Interviewer: The target is the [ribosomal protein bS18]-alanine N-acetyltransferase from Absicoccus, and the starting binder is a 75-residue minibinder.

Target sequence: MMLVDDKKANVLANFESQCFLDAWTKEQIESEFQNNPFFHAWMTKEGYAFVWEAYEQAELVRIGILPTYRKQGYAHRLLIECMVHAKQAGCETMTLEVRVSNIPAIRLYEMCGFIKSHCSKHHYQDGEDAWIMICEL

Starting binder sequence: MSEKKREFPEEMIEEAREAFKEFVEKQGDEKIIEEIRKMLEKVVSLFEAVLANPKADLREAVHAYVDLNNAIAAN

This is the structural model for those sequences.
Amino acid sequence: MMLVDDKKANVLANFESQCFLDAWTKEQIESEFQNNPFFHAWMTKEGYAFVWEAYEQAELVRIGILPTYRKQGYAHRLLIECMVHAKQAGCETMTLEVRVSNIPAIRLYEMCGFIKSHCSKHHYQDGEDAWIMICEL
Amino acid sequence: MSEKKREFPEEMIEEAREAFKEFVEKQGDEKIIEEIRKMLEKVVSLFEAVLANPKADLREAVHAYVDLNNAIAAN
Repeated sequence: MMLVDDKKANVLANFESQCFLDAWTKEQIESEFQNNPFFHAWMTKEGYAFVWEAYEQAELVRIGILPTYRKQGYAHRLLIECMVHAKQAGCETMTLEVRVSNIPAIRLYEMCGFIKSHCSKHHYQDGEDAWIMICEL
Repeated sequence: MSEKKREFPEEMIEEAREAFKEFVEKQGDEKIIEEIRKMLEKVVSLFEAVLANPKADLREAVHAYVDLNNAIAAN
């Protein structure tokens, strides 16, 4: 797992487009590097993660595994590595948001020690609720 | 033995106020200024709640701060 900077924005945007229908653009990723002092971007051969590390609290904002590498444990490994880095940086908790319908992701997060904290109603533009999940680090 | 106080929310509030002040000096559109001012008020309110309660969730405050910075940069 490698911490990257804005020079990788094109590559990260390409990974995003392979993982999400509502992919972040290169410009949105560049804006995060420029305007968000808490933003960290991590890359592996198999995928990437965006994490905010803000004092004692971290947030997993994005995690994606390229299609050919899915269901091989890479998401679990990448998330654990992000949690270890956040702990070493002084974070005490990590949070995330997940669609209530995304059962595979919820199960992955539970396997990593996340628990459901609360439901954010009508969280997404299409009206779907989100689970806000939290883990102690 | 020095006592470490949780001062980062005060620093975040001050940074947000300074960024807004600089934005207002450059921006002539009163409607845009009012929109950004409301975002600043949200940031201040959320970080003040963090100051008042050490167990308060930082997540909302951090999101509001990032949203404010992005809105300033976009305008």

All structures and outcomes here are computed, not measured: the effects on binding are predictions made by scoring modelled interfaces. The first edit is p.His63Tyr. What does the histidine do before it changes?

Designer: His63 sits on helix 3 of the binder. It packs on the target's Trp52 and hydrogen-bonds to the target's Glu59, so one side chain offers both a ring and a polar group. Tyrosine also has both, in a larger form. The variant underperforms the starting design in silico, so histidine stays. The model gives no reliable placement for Tyr63, which leaves no new contacts to read. A plausible reason is size: the bulkier ring may not fit where histidine does.

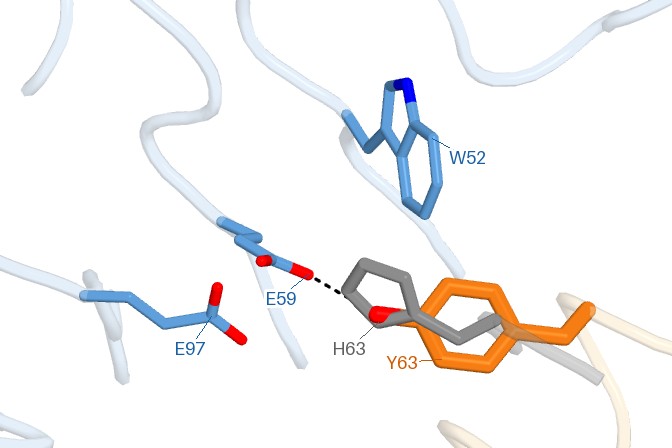
Close-up of p.His63Tyr, with the old side chain in gray, the new one in orange, and the target's Trp52, Glu59 and Glu97 in blue. Throughout, dashed lines are the polar contacts of just the one model drawn; some don't hold up in repeat predictions, and the text doesn't count them.

Interviewer: Next is p.Asn70His, further along the same helix. What is asparagine touching?

Designer: Asn70 makes a single hydrogen bond, to the target's Ser31. Histidine is larger and still polar, so it could keep that bond or lose it through a poor fit. The result is a large predicted gain, and p.Asn70His becomes the incumbent, carried into what follows. His70 hydrogen-bonds to both Ser31 and Glu32 of the target and packs on both. Elsewhere, the binder's Val66 now packs on the target's Phe38, while Leu58 loses its packing on the target's Gln57. The likely reason is that a larger polar ring reaches more of this patch than asparagine can.

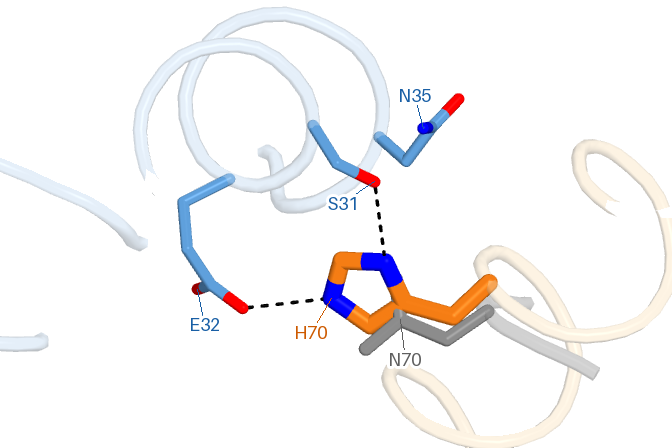
Close-up of p.Asn70His, with the target's Ser31, Glu32 and Asn35.

Interviewer: Then p.Asp57Ala. Does the aspartate have a job?

Designer: It has one. Asp57 lies in the loop before helix 3 and hydrogen-bonds to the target's Gln57, which happens to share its number. Alanine's side chain cannot make that bond. Even so, the variant comes out level with the incumbent in silico, and the incumbent is kept. Ala57 has no steady contact with the target. The binder's Leu58 regains its packing on the target's Gln57, while Arg6 loses its salt bridge with the target's Glu56. The aspartate's hydrogen bond may simply contribute little here.

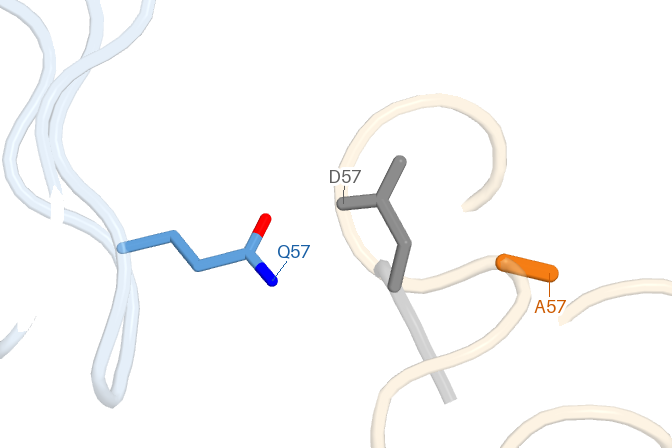
Close-up of p.Asp57Ala, with the target's Gln57.

Interviewer: The neighbouring residue is next, with p.Leu58Gln. What is leucine's role?

Designer: A marginal one. At the start of helix 3, Leu58 only grazes the target's Ala54, Glu56 and Gln57. The edit swaps an apolar side chain for a polar one of similar size. No clear change is predicted, and leucine remains. Gln58 makes equally light contact, with Ala54, Tyr55 and Gln57 of the target. At the other end of the binder, the backbones of Lys4 and Lys5 hydrogen-bond to the target's Tyr55 and Lys4 packs on it, while Arg6's salt bridge with Glu56 disappears. With so little contact at position 58, polarity there probably matters little.

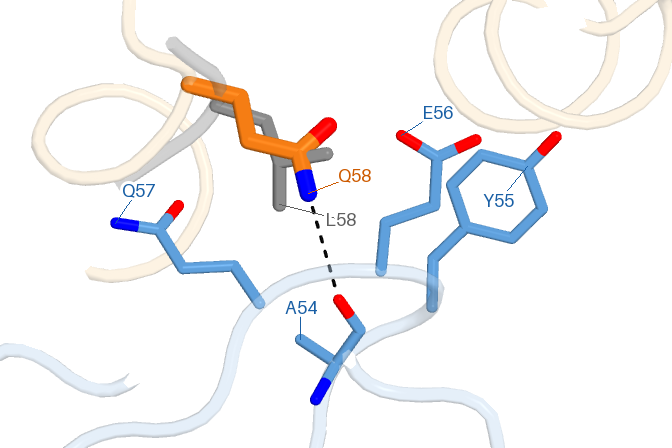
Close-up of p.Leu58Gln, with the target's Ala54, Tyr55, Glu56 and Gln57.

Interviewer: Now helix 1, and p.Met12Phe. What does methionine contribute?

Designer: Met12 packs on two aromatic residues of the target, Phe38 and Tyr55. Phenylalanine is apolar too, but it brings a rigid ring in place of a flexible chain. The model predicts a loss, so Met12 stays. Phe12 packs on the same two target residues, so the contacts alone don't explain the drop. The stiffer, bulkier ring may fit less comfortably, but that is only an inference.

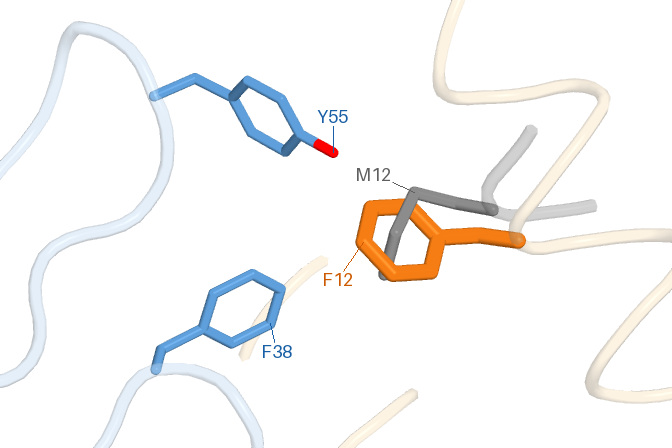
Close-up of p.Met12Phe, with the target's Phe38 and Tyr55.

Interviewer: The reverse kind of swap follows, p.Phe8Met. Where does Phe8 sit?

Designer: One turn earlier on helix 1, packed on the target's Tyr55. Methionine would keep the apolar character and give up the ring. This variant underperforms the incumbent in silico, and Phe8 is retained. Met8 still packs on Tyr55. Nearby, Lys5 also packs on Tyr55, and its side chain hydrogen-bonds to the backbone of the target's Gly90, yet these additions don't rescue the prediction. The missing aromatic ring is the likeliest reason.

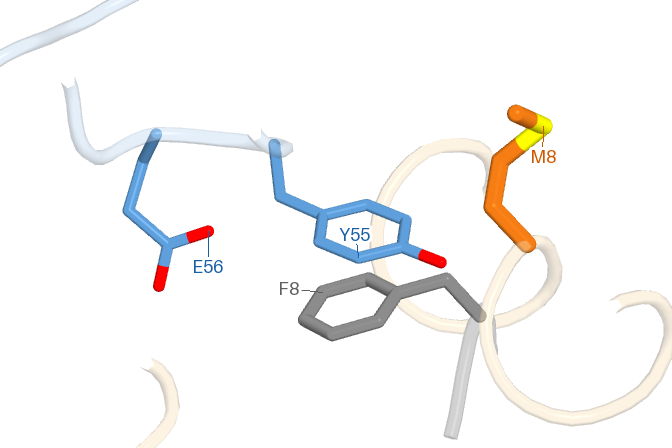
Close-up of p.Phe8Met, with the target's Tyr55 and Glu56.

Interviewer: Back to helix 3 for p.Val62Asp. What surrounds the valine?

Designer: Mostly apolar surface. Val62 packs on the target's Phe38, Trp52 and Ala54. Aspartate is close to valine in size but carries a negative charge. The predicted loss is large, and valine stays. The model cannot place Asp62 with confidence, so its contacts remain unknown. The inference is fairly direct: a charged group is poorly suited to a spot lined by two aromatic rings and an alanine.

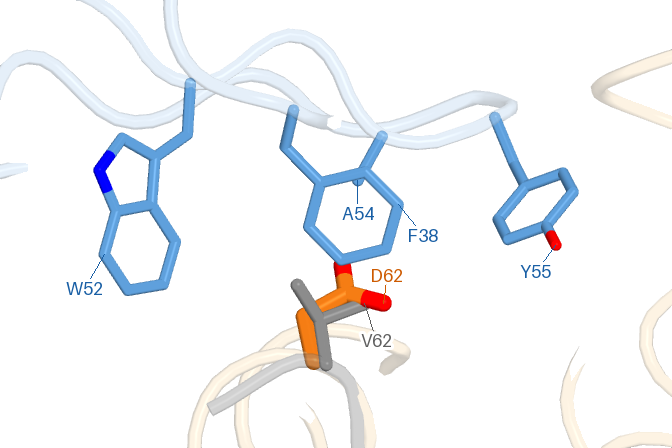
Close-up of p.Val62Asp, with the target's Phe38, Trp52, Ala54 and Tyr55.

Interviewer: And p.Tyr65Arg, one position short of a full turn further on?

Designer: Tyr65 packs on the target's Pro37 and Phe38. Arginine is long enough to reach out, but it replaces an aromatic ring with a flexible, positively charged chain. The edit brings a predicted loss, and the incumbent keeps its tyrosine. Arg65 finds no steady contact with the target, so the packing on Pro37 and Phe38 is gone. A charged chain probably has little to gain from those two apolar neighbours.

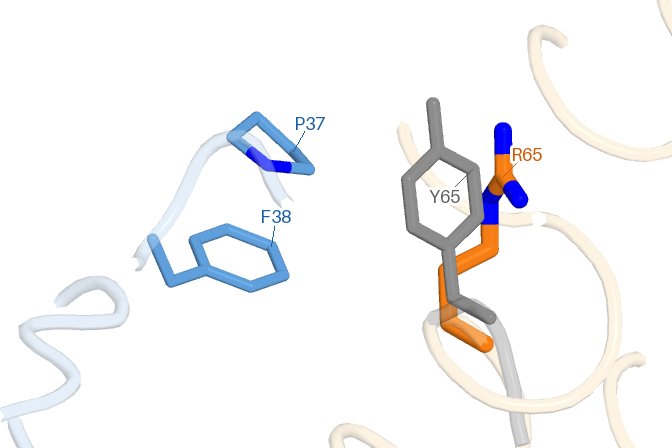
Close-up of p.Tyr65Arg, with the target's Pro37 and Phe38.

Interviewer: Next, p.Ser2Asn, near the very start of the chain. Is Ser2 at the interface?

Designer: Not in the incumbent. It sits in the loop before helix 1, without a steady contact to the target. Asparagine is somewhat larger and also polar. In silico the variant matches the incumbent, which stays in place. Asn2 makes no steady contact either, and the one listed difference is that Leu58 packs on the target's Gln57. A polar swap that touches nothing would be expected to change little.

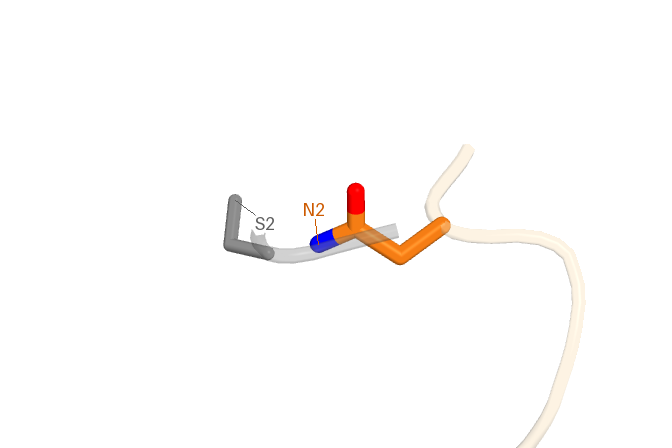
Close-up of p.Ser2Asn, with the old binder laid onto the new pose and no target residue near enough to be drawn.

Interviewer: Phe8 comes up again, this time as p.Phe8His. What does this edit test?

Designer: It keeps a ring at the position but makes it smaller and polar. Phe8 packs on the target's Tyr55, as before. The outcome is another predicted loss, and phenylalanine holds its place. His8 does pack on Tyr55, so the contact survives in name. Taken with p.Phe8Met, the pattern suggests that neither an apolar chain nor a polar ring is enough, and that this spot favors a ring that is also apolar.

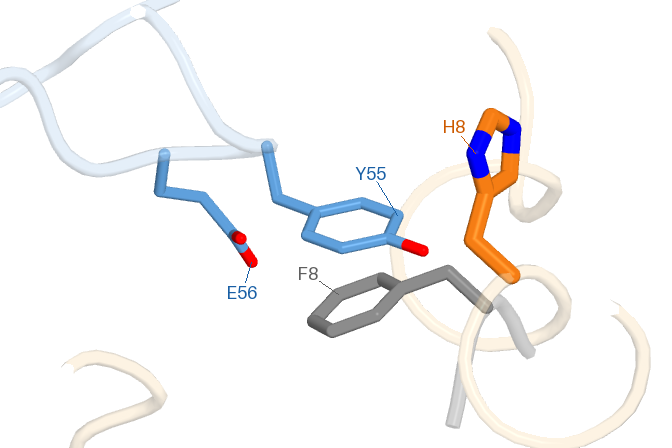
Close-up of p.Phe8His, with the target's Tyr55 and Glu56.

Interviewer: His63 returns too, as p.His63Gln. What could glutamine preserve?

Designer: Possibly the hydrogen bond to the target's Glu59, since glutamine is polar. It has no ring to set against the target's Trp52, where histidine packs. The model predicts a large loss, and His63 remains. As with tyrosine, there is no trustworthy placement of the new side chain. Glutamine lacks the ring and tyrosine is bulkier, so the two results together fit a site that wants a compact ring with a polar edge.

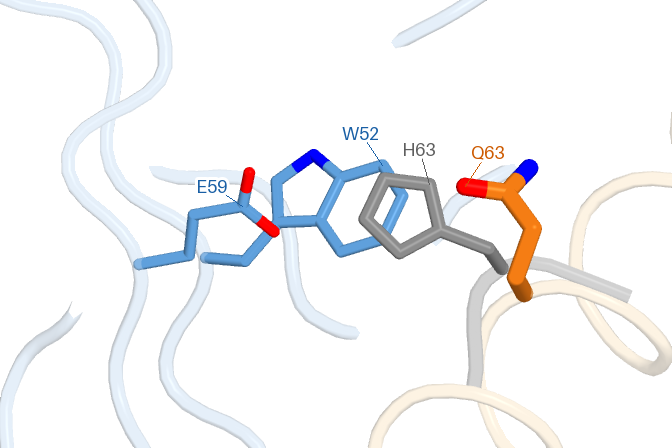
Close-up of p.His63Gln, with the target's Trp52 and Glu59.

Interviewer: Then p.Arg59Thr. Arginine looks busy, doesn't it?

Designer: Very. Arg59 on helix 3 forms salt bridges with the target's Glu59 and Glu97, and its backbone hydrogen-bonds to the target's Gln57. Threonine is short and uncharged, so both salt bridges must go. Yet the variant is predicted to be on a par with the incumbent, which is retained. Thr59 keeps a hydrogen bond to Gln57, and Leu58 adds packing and a backbone hydrogen bond to that same target residue. These gains may offset the lost charge pairing, though the contacts don't prove it.

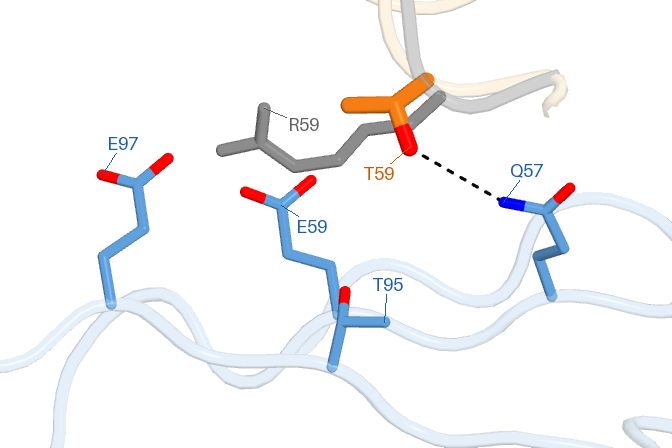
Close-up of p.Arg59Thr, with the target's Gln57, Glu59, Thr95 and Glu97.

Interviewer: Now the incumbent's own histidine is edited, in p.His70Leu. What is at risk?

Designer: The hydrogen bonds to the target's Ser31 and Glu32, along with packing on both. Leucine can pack but cannot hydrogen-bond through its side chain. The variant falls behind the incumbent in silico, so His70 stays. Leu70 packs on Ser31 alone. The probable reason is polarity: an apolar side chain has little to offer a serine and a glutamate.

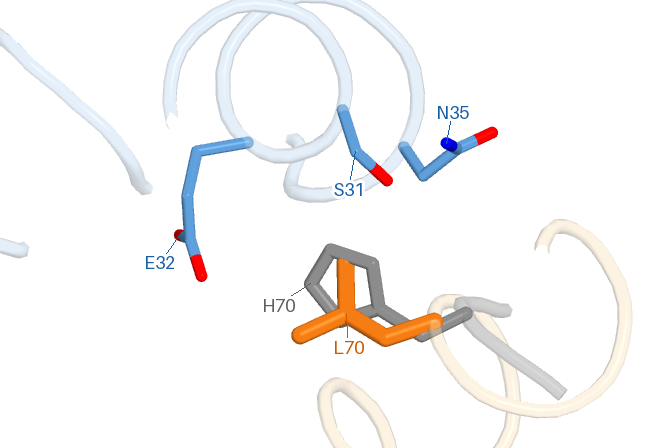
Close-up of p.His70Leu, with the target's Ser31, Glu32 and Asn35.

Interviewer: Position 2 again, with p.Ser2Ala. Does removing the hydroxyl matter?

Designer: Ser2 has no steady contact to lose, so the edit tests whether its polarity counts for anything. The prediction is a tie, and serine remains. Ala2 touches nothing steadily. Leu58 packs on the target's Gln57 and Arg59 packs on the target's Glu59, but neither shift moves the outcome noticeably. Like asparagine, alanine seems to be tolerated because the position is off the interface in these models.

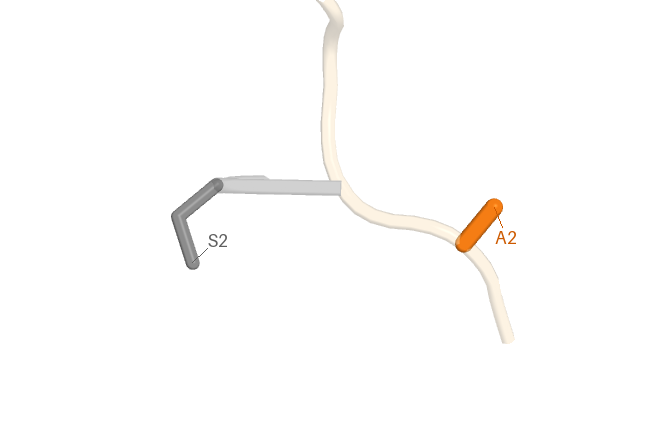
Close-up of p.Ser2Ala, with the old binder laid onto the new pose and no target residue near enough to be drawn.

Interviewer: What about p.Glu35Lys, on helix 2?

Designer: This edit reverses a charge, at a position with no steady contact to the target. The variant neither gains nor loses clearly in silico, and glutamate is kept. Lys35 makes no steady contact either. Elsewhere, Leu58 packs on the target's Gln57, and Arg6 loses its salt bridge with Glu56. Distance from the target is the simplest explanation for the flat result.

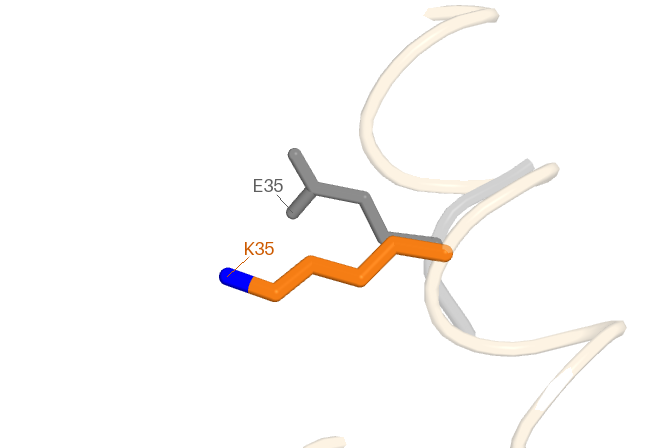
Close-up of p.Glu35Lys, with no target residue near enough to be drawn.

Interviewer: Val62 is tried once more, as p.Val62Ala. Is this a gentler edit than aspartate?

Designer: Chemically, yes: alanine stays apolar and only trims the side chain. At stake is valine's packing on the target's Phe38, Trp52 and Ala54. The predicted loss is nonetheless large, and the incumbent keeps its valine. Ala62 still packs on Phe38 and Trp52 but no longer on Ala54, and a new backbone hydrogen bond from Leu58 to Gln57 doesn't compensate. The likely reason is lost bulk, so this position appears to need volume as well as apolar character.

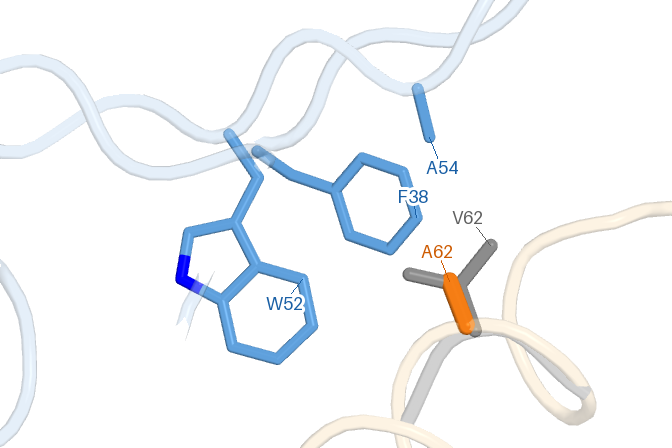
Close-up of p.Val62Ala, with the target's Phe38, Trp52 and Ala54.

Interviewer: And p.Leu58Ile?

Designer: Leu58 makes only light contact with the target's Ala54, Glu56 and Gln57. Isoleucine has the same size and apolar nature in a different shape. The two designs are predicted to be equivalent, so leucine stays. Ile58 does pack on Glu56 and Gln57, and Phe8 gains packing on the target's Phe38. That extra contact brings no clear benefit, and the contacts don't say why.

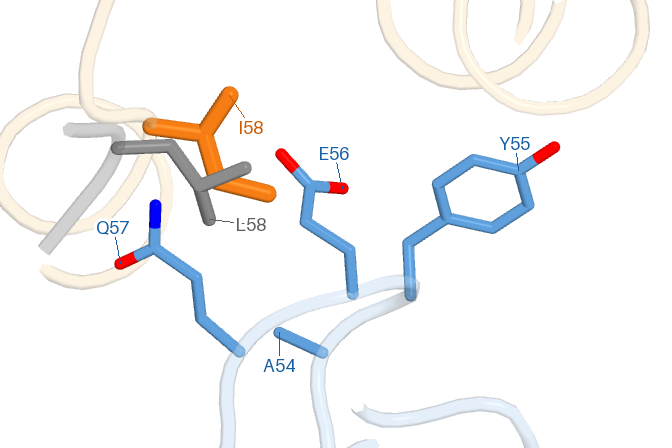
Close-up of p.Leu58Ile, with the target's Ala54, Tyr55, Glu56 and Gln57.

Interviewer: Next is p.Arg6Pro, on helix 1. What does the arginine hold?

Designer: A salt bridge with the target's Glu56. Proline has no charge to replace it, and it is a poor fit inside most helices. The variant is predicted to bind less well than the incumbent, so Arg6 stays. Pro6 only brushes the target's Tyr55, while Leu58 packs on Gln57 and Arg59 on Glu59. The lost salt bridge is unlikely to be the whole story, because it also vanishes in p.Asp57Ala, p.Leu58Gln and p.Glu35Lys without a clear penalty. Proline's effect on the helix may be the larger factor.

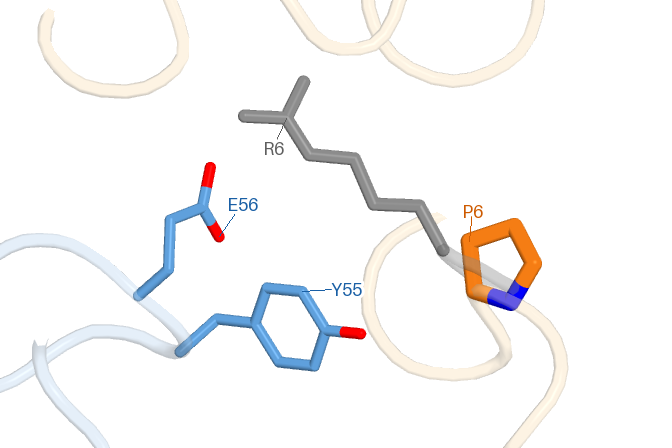
Close-up of p.Arg6Pro, with the target's Tyr55 and Glu56.

Interviewer: Helix 1 already has a proline, and p.Pro9Leu removes it. Does Pro9 touch the target?

Designer: It makes no steady contact, so any effect would have to be indirect. The variant outperforms the incumbent in silico, a plain predicted gain, and the edit is adopted alongside p.Asn70His. Leu9 itself has no steady contact. Around it, Ser2 hydrogen-bonds to the target's Tyr55, and Lys5 packs on Tyr55 and hydrogen-bonds to it through its backbone, while Arg6's salt bridge with Glu56 is lost. Leucine suits a helix better than proline, which may let this end of the binder settle differently against the target.

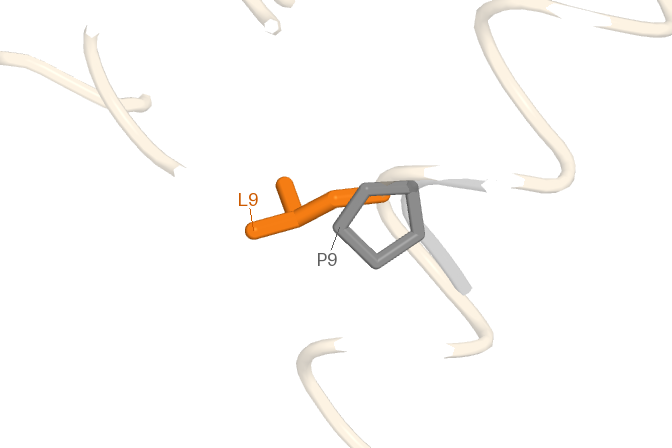
Close-up of p.Pro9Leu, with no target residue near enough to be drawn.

Interviewer: So which design stands at the end?

Designer: The one carrying p.Asn70His and p.Pro9Leu, with a large predicted gain over the starting design.

Final binder sequence: MSEKKREFLEEMIEEAREAFKEFVEKQGDEKIIEEIRKMLEKVVSLFEAVLANPKADLREAVHAYVDLNHAIAAN

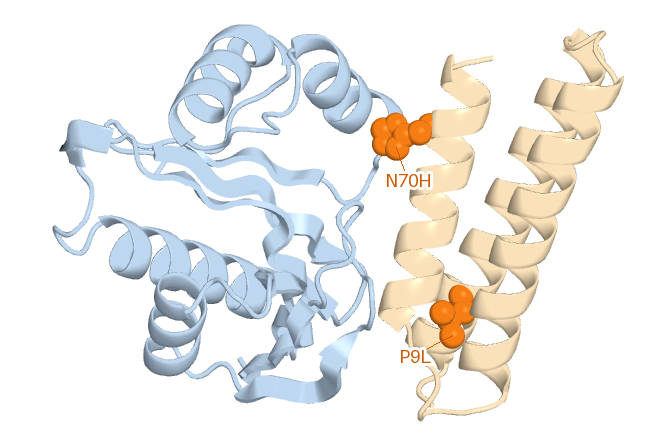
The whole final complex, with the target in pale blue, the binder in pale orange, and the side chains that differ from the start as orange spheres.

Interviewer: What does this target want from a binder?

Designer: The predictions favor a helix 3 that matches its side chains closely to the surface. Position 62 wants an apolar side chain with valine's bulk against Phe38, Trp52 and Ala54; both a charge and a trim to alanine are heavily penalized. Position 63 wants histidine, between Trp52 and Glu59, over tyrosine or glutamine. Position 65 favors tyrosine on Pro37 and Phe38 over arginine, the only alternative tried. Position 70 favors a polar ring beside Ser31 and Glu32, ahead of asparagine or leucine.

On helix 1, position 8 favors an apolar ring against Tyr55, and position 12 prefers methionine to phenylalanine. Proline is best avoided at position 6, and leucine is favored over it at position 9, although Leu9 doesn't touch the target.

Other positions are forgiving in the swaps tried: 2, 35, 57, 58 and even 59, where losing two salt bridges costs nothing clear. A visible contact is therefore not proof of importance. Val66 and Asn69 also meet the target in the final model, but no edit tests them, so their weight stays open. So does the larger question of whether any of these designs really binds.